Researcher: The target is RelE, an addiction module toxin from Lactobacillaceae. The site is a helix with neighbouring loops and strands.

Target sequence: MQVEFYERGCKPFFKKHRRQQNDVEAMIRAAITREVATGMTKVKLATKKRVAGQSIYEFRLNLGKLGSARLAFTVDQDHATVYFISSHFQKATFSHEFGQVVTEIERR

Starting antibody Fv: VH: EVQLVQSGAEVKKPGASVKVSCKASGYTFTDATYHWVRQAPGQGLEWIGGIDPKRGITIYRRKFQGRVTMTADTSTSTVYMELSSLRSEDTAVYYCARWYGPALDYWGQGTLVTVSS VL: DVQVTQSPSSLSASVGDRVTITCRSSQSFLANILKNYLSWYLHKPGKAPQLLIYEGSNRASGVPDRFSGSGSGTDFTLTISSLQPEDFATYYCMQIGESLITFGQGTKVEIK

Computed backbone of the complex, before any changes:
């Protein structure tokens, strides 16, 4: 599974975890690949809006010693784009913050 | 009663293609993903790829990228795997299996594909 | 490059023996999550593979309790506490990792 990270939505999170960024990216790739392979049963729609014609999914990921994160992503064939990563695990807070990112994407 | 019923054995020449079907019954077809696994004579199990019929997403093992196509027909609850540019080393029993819940819990009966010159 | 290595490749045992099969992943950076994506299968010639254990240690429906899974990190074990005649088969572990679904090479359990 090819995974890209949208800089605007992911950069703040990776700045907090600069030393572990490669490991975190590998964990995210593996988690998305597993969700796609297993039928996306642990993910939910992050918003009713679409990005580039694709549904946006969100889920919480356990990063081990680094704690947990919640992320929003799209899948098109074997390619995924992560649009937002946050340490804020509560869905309402995450949905609000990600809603701002979606609005910025749509204005571009 | 969950069932996965595969199409019958195939004999092919090198360079040809084969398309194997797997018909699901006994559950909601789109609630699972479907995976193809093969076993060549004297070898272990090898995962080929998978399909999510609900979302139209496919994943292939890199080794098979460019030679394999997986499709699904929700109206018949059937998944297909087509393997092209066949070689003698593609001779194997091909299984479909569903991923429902945490693992590959139900498997088809297998389809022998023989590639001989 | 992901490798899933089973040990041993084959073994001979008698009915009633305790059998232990190990499965090791080369993906050490996934050590804290690999258990959630590890399963064990039984395969007999002419039959479809059968799920035994999922998520490292949970028995699938209808699987006798002589089968148990254990382990953590990158090292996992299938144990058959008292081998029965129907248990002579080839056993595979399977992982989902960064390189997608990977089976171990298999462990053939033969009657002595």
């Amino acid at each position: 599974m090819q995974v890209e990270f949208y800089e605007r939505g992911c950069k703040p999170f990776f700045k907090k975890h600069r030393r572990q960024q490669n490991d975190v990216e590998a964990m995210i790739r593996a988690a998305i690949t597993r969700e796609v392979a297993t039928g996306m049963t642990k993910v939910k729609l992050a918003t009713k809006k679409r990005v580039a014609g694709q549904s946006i999914y969100e889920f919480r990921l356990n990063l081990g010693k680094l704690g947990s994160a919640r992320l929003a992503f799209t899948v098109d064939q074997d390619h995924a784009t992560v649009y937002f990563i946050s340490s804020h695990f509560q869905k309402a807070t995450f949905s609000h913050e990600f809603g701002q990112v979606v609005t910025e994407i749509e204005r571009r | 009663e969950v069932q996965l019923v595969q199409s019958g054995a195939e004999v092919k020449k090198p360079g040809a293609s084969v398309k194997v079907s797997c018909k699901a019954s006994g559950y909601t077809f789109t609630d699972a993903t479907y995976h193809w696994v093969r076993q060549a004579p004297g070898q272990g199990l090898e995962w080929i790829g998978g399909i999510d019929p609900k979302r139209g997403i496919t994943i292939y093992r890199r080794k098979f990228q460019g030679r394999v196509t997986m499709t699904a027909d929700t109206s018949t609850s059937t998944v297909y795997m087509e393997l092209s540019s066949l070689r003698s080393e593609d001779t194997a029993v091909y299984y479909c299996a569903r991923w429902y819940g945490p693992a590959l819990d139900y498997w088809g009966q297998g389809t022998l594909v023989t590639v001989s010159s | 490059d992901v490798q899933v290595t089973q040990s041993p490749s084959s073994l001979s045992a008698s009915v009633g023996d305790r059998v232990t099969i190990t499965c090791r992943s080369s993906q050490s950076f996934l050590a804290n999550i690999l258990k959630n994506y590890l399963s064990w299968y039984l395969h007999k010639p002419g039959k479809a593979p059968q799920l035994l254990i999922y998520e490292g240690s949970n028995r699938a429906s209808g699987v006798p309790d002589r089968f148990s899974g254990s382990g953590s990190g990158t090292d996992f074990t299938l144990t058959i506490s008292s081998l029965q005649p129907e248990d002579f088969a080839t056993y595979y572990c399977m992982q989902i990792g960064e390189s997608l679904i990977t089976f171990g090479q298999g462990t053939k359990v033969e009657i002595k």

How do they meet?

Modeller: All structures and binding outcomes here are computed predictions, not measurements. Numbering is sequential along each chain. The light chain lies along the target helix from A26 to R34, while the heavy chain holds its end around A37 and reaches Q77. Each round is compared with the parent, the best design so far.

Researcher: What does heavy G56H do?

Modeller: It is predicted to be neutral. Like glycine, histidine at this CDR-H2 position only grazes target Q77. Light L30 gains contact with target M27, but the parent stays.

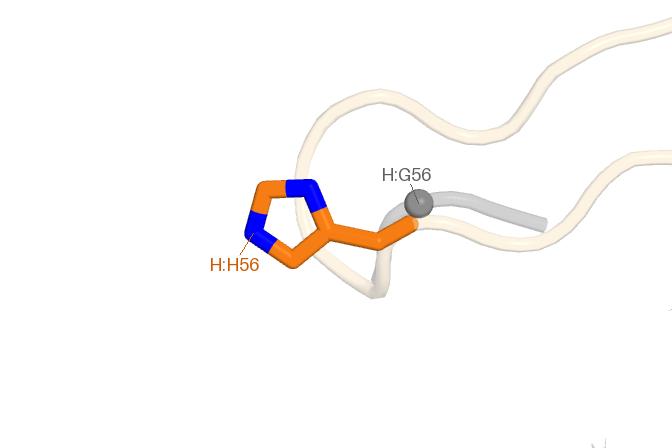
Heavy G56H has no target residue near enough to draw; close-ups show old side chains gray, new ones orange and target residues blue. In every panel, a dashed line is a polar contact in that particular model; the discussion ignores those that don't recur across predictions.

Researcher: And heavy I59V with light F29L?

Modeller: The pair ranks worse. Heavy I59 in CDR-H2 rests against target A37, and light F29 in CDR-L1 against target A26. Smaller side chains may cover these alanines less well, but the variant has no reliable pose, and neither replacement can be blamed alone.

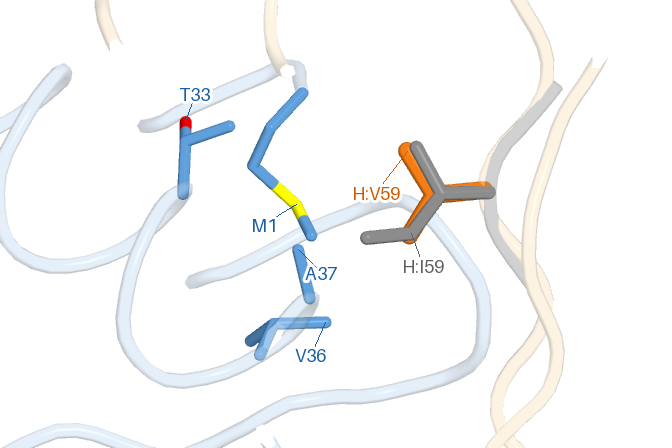
Heavy I59V with target M1, T33, V36 and A37.

Researcher: What about light N32F?

Modeller: Predicted binding is essentially unchanged. The CDR-L1 asparagine skims target G64, whereas phenylalanine lies against M27, N62, L63 and G64. The contacts do not explain why this extra packing brings no gain, and it is not kept.

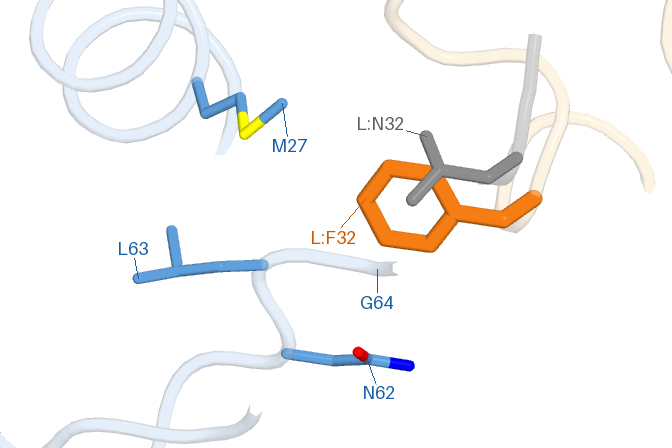
Light N32F with target M27, N62, L63 and G64.

Researcher: Heavy G56N together with light Y37R?

Modeller: Predicted affinity decreases sharply. Heavy G56 hardly meets target Q77, but light Y37 in CDR-L1 leans on target R34. An arginine there might repel R34, although the variant's placement is uncertain and the glycine replacement could also contribute.

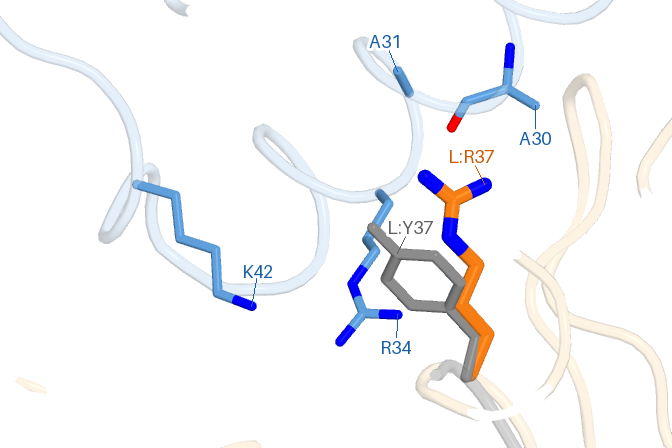
Light Y37R with target A30, A31, R34 and K42.

Researcher: How does light G97R fare?

Modeller: It ranks far worse. This CDR-L3 glycine just brushes target A30 and T33, and the variant has no dependable pose. There is probably too little room for arginine so near the helix.

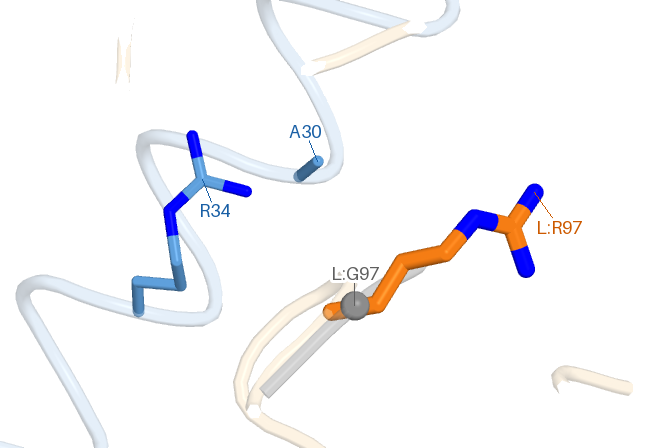
Light G97R, laid onto the parent's pose, with target A30 and R34.

Researcher: What of heavy R55K with light Y37F?

Modeller: Predicted binding is reduced. Heavy R55 in CDR-H2 hydrogen-bonds to the backbone of target G39 and lies against M40, while light Y37 contacts target R34. Lysine keeps the charge without the guanidinium group, and phenylalanine keeps the ring without the hydroxyl. Either loss could matter, as the new contacts are unresolved.

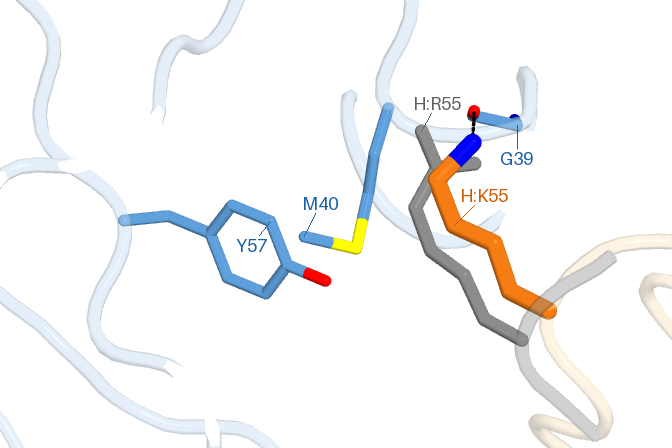
Heavy R55K with target G39, M40 and Y57.

Researcher: And light Y37N alone?

Modeller: Predicted binding is improved, making this the new parent. Packing against target R34 gives way to a hydrogen bond, suggesting that a compact acceptor suits this arginine. Shifts elsewhere may contribute: heavy Q65 bonds to target D78, heavy W99 meets target A37 and light F29 reaches target D23, while heavy I59 leaves target A37 and light L30 leaves target A30.

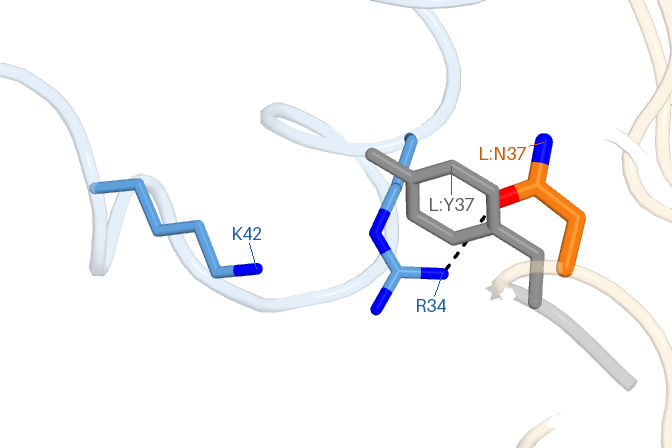
Light Y37N with target R34 and K42.

Researcher: On that parent, what does light I96Y do?

Modeller: It is predicted to be strongly deleterious. The CDR-L3 isoleucine nestles against target T33 and R34. With tyrosine the complex cannot be placed confidently, perhaps because the ring crowds the helix.

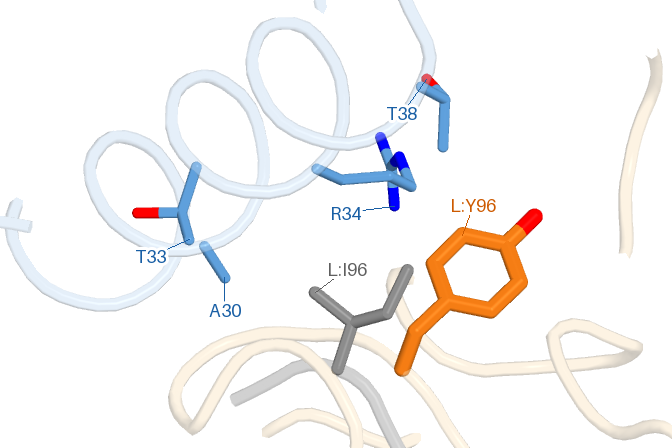
Light I96Y with target A30, T33, R34 and T38.

Researcher: Light G97E combined with light I101F?

Modeller: That ranks far worse. In CDR-L3, G97 makes glancing contact with target A30 and T33, and light I101 with target A37. Both replacements add bulk where space may be tight, but no trustworthy pose emerges and their effects cannot be separated.

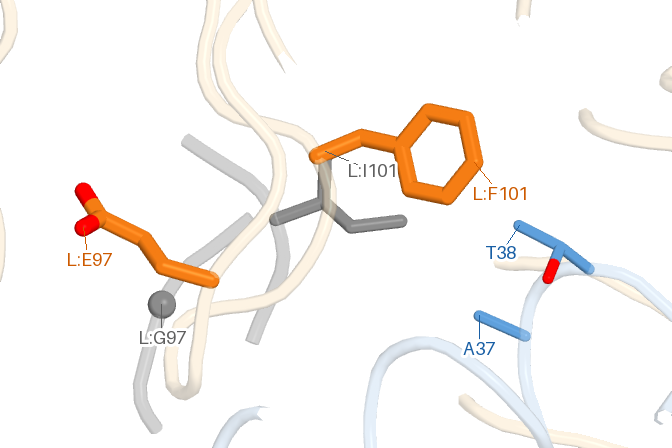
Light I101F and G97E with target A37 and T38.

Researcher: What happens with heavy H35I?

Modeller: Predicted affinity decreases greatly. The CDR-H1 histidine presses against target A37 and hydrogen-bonds to its backbone. An isoleucine side chain cannot make that bond, a plausible cause, though the variant's geometry is uncertain.

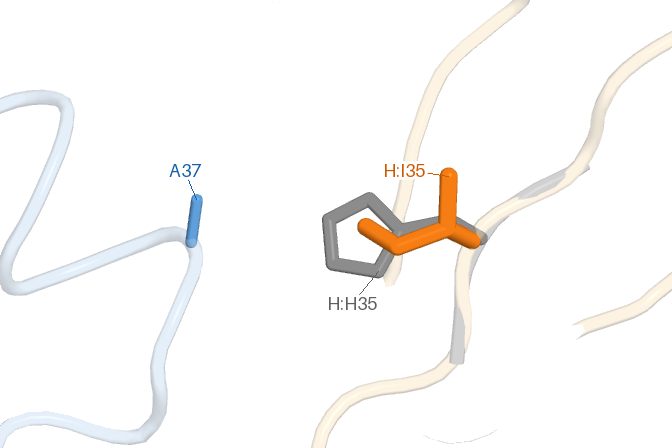
Heavy H35I with target A37.

Researcher: And light I96G?

Modeller: Predicted binding is greatly reduced, with no convincing pose. Glycine removes the side chain that meets target T33 and R34 and may loosen the loop. Since tyrosine also fares badly, the position seems to need something close to isoleucine's size and shape.

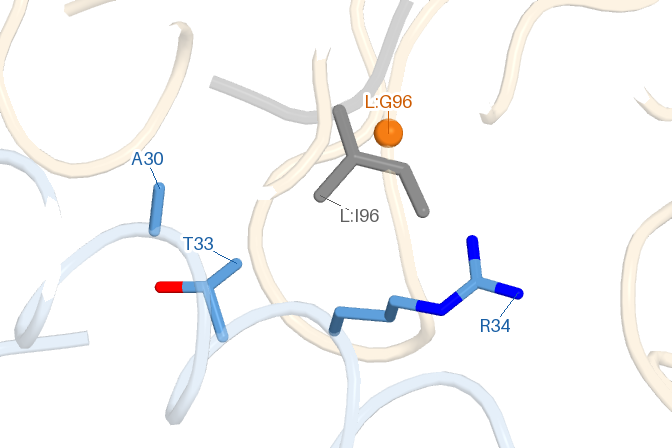
Light I96G, laid onto the parent's pose, with target A30, T33 and R34.

Researcher: How about heavy T58Y?

Modeller: It is predicted to be beneficial and is carried forward. In the parent, this CDR-H2 threonine shares a backbone-to-backbone hydrogen bond with target D78. Tyrosine pairs its backbone with target Q77 instead, makes a further hydrogen bond to Q77, and rests against both residues. That broader contact appears to outweigh the lost bond between heavy Q65 and target D78.

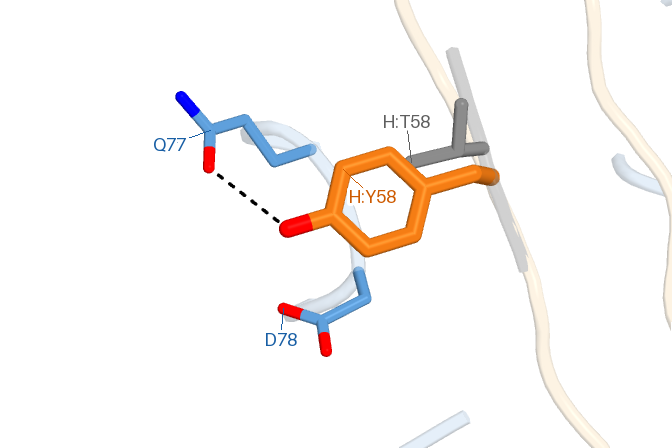
Heavy T58Y with target Q77 and D78.

Researcher: What does heavy D52T do?

Modeller: It ranks worse. The CDR-H2 aspartate scarcely contacts target G39, whereas threonine bonds to the backbone of target V36. However, heavy R55 loses its bond to the target G39 backbone, and light E98 its salt bridge with target R29. The aspartate may help position its neighbours.

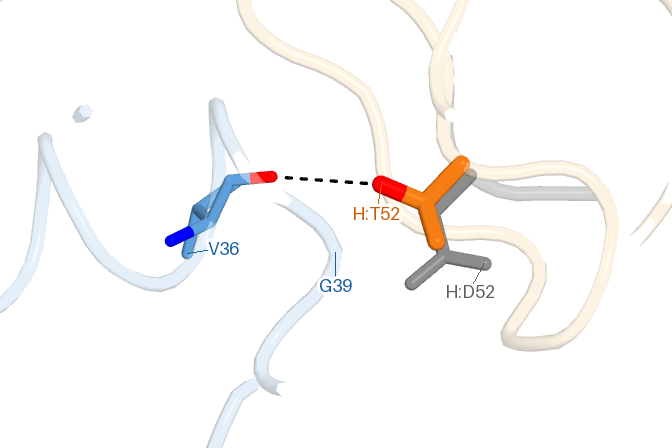
Heavy D52T with target V36 and G39.

Researcher: Heavy T33D with light S99Q?

Modeller: The pair is predicted to be strongly deleterious. Heavy T33 in CDR-H1 sits against target A37 and bonds to its backbone; aspartate bonds to the target G39 backbone instead. Light S99 in CDR-L3 pairs backbones with target M1, while glutamine finds no lasting contact. Heavy W99 also leaves target A37, and light E98 loses its backbone bond to target T33. New packing, of heavy I59 on target A37 and light L100 on target T33, apparently cannot compensate. Either replacement could be responsible.

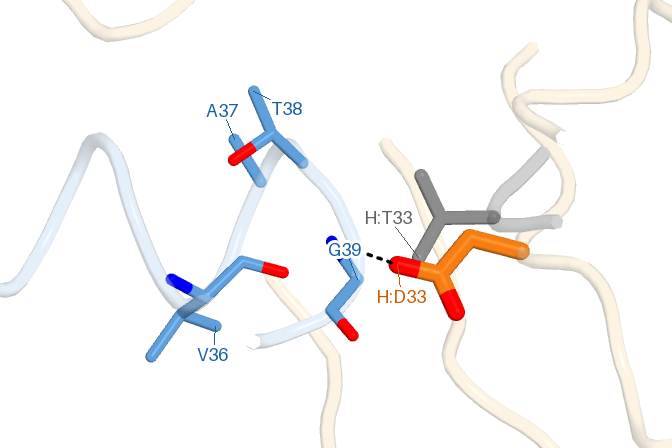
Heavy T33D with target V36, A37, T38 and G39.

Researcher: And light I101R?

Modeller: Predicted affinity decreases steeply. Isoleucine only brushes target A37, and the variant cannot be reliably placed. So faint a contact explains little, though a long, charged side chain may fit poorly here.

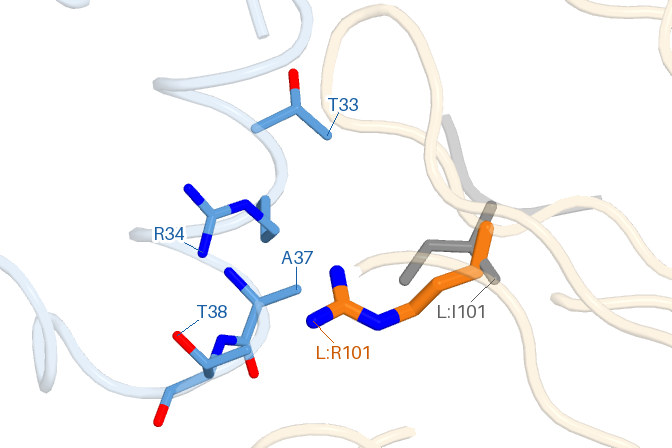
Light I101R, laid onto the parent's pose, with target T33, R34, A37 and T38.

Researcher: What about light N36D with light L100E?

Modeller: Predicted affinity increases, and both are kept. In CDR-L1, N36 has no persistent target contact, whereas D36 bonds through its backbone to target R34. In CDR-L3, E100 grazes target T33 just as leucine does. Heavy I57 gains contact with target Q77, and heavy W99 loses target A37. Added negative charge may suit a helix bearing R29 and R34, but neither replacement is tested alone.

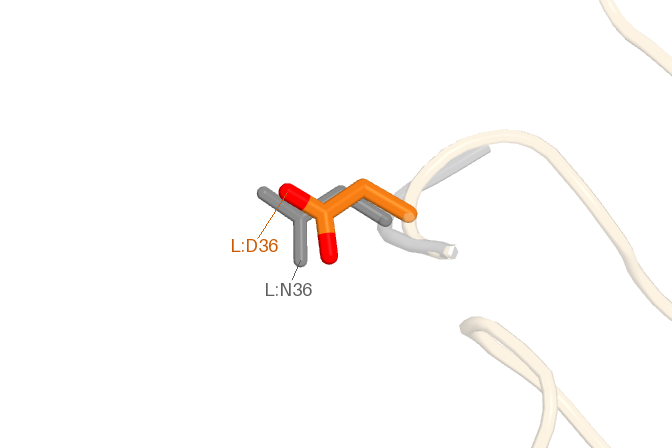
Light N36D, with no target residue near enough to draw.

Researcher: Which design is best overall?

Modeller: The one carrying heavy T58Y and light N36D, Y37N and L100E. It ranks far better than the start, and its interface is predicted with confidence.

Final sequence: VH: EVQLVQSGAEVKKPGASVKVSCKASGYTFTDATYHWVRQAPGQGLEWIGGIDPKRGIYIYRRKFQGRVTMTADTSTSTVYMELSSLRSEDTAVYYCARWYGPALDYWGQGTLVTVSS VL: DVQVTQSPSSLSASVGDRVTITCRSSQSFLANILKDNLSWYLHKPGKAPQLLIYEGSNRASGVPDRFSGSGSGTDFTLTISSLQPEDFATYYCMQIGESEITFGQGTKVEIK

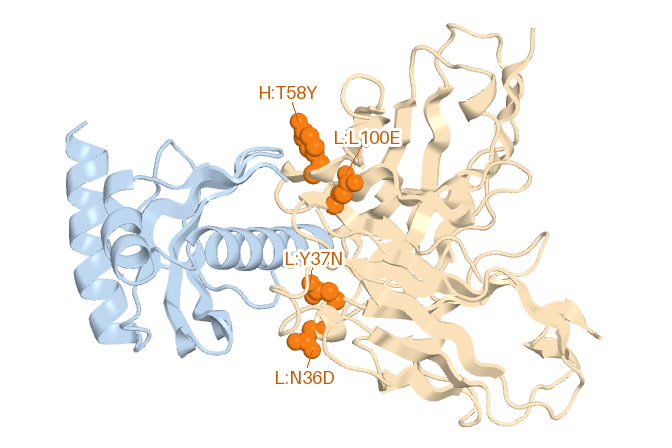
The final complex, with the target pale blue, the binder pale orange and side chains that differ from the start as orange spheres.

Researcher: So what does this target want from a binder?

Modeller: The predictions favor hydrogen bonds to the target backbone where the helix ends, from heavy T33 and H35 to A37 and from heavy R55 to G39, with heavy D52 retained nearby. Hydrophobic heavy I57, I59 and W99 cover the surface around target V36 to T38, and tyrosine at heavy 58 offers both packing and hydrogen bonding at target Q77.

Around target R34, they favor a small polar side chain at light 37 and isoleucine at light 96, alongside a salt bridge from light E55. Acidic residues at light 36 and 100 are favored as a pair.

They disfavor arginine at light 97 or 101, a much larger or smaller residue at light 96, and isoleucine in place of heavy H35. Extra contact alone, as with phenylalanine at light 32, need not improve predicted binding.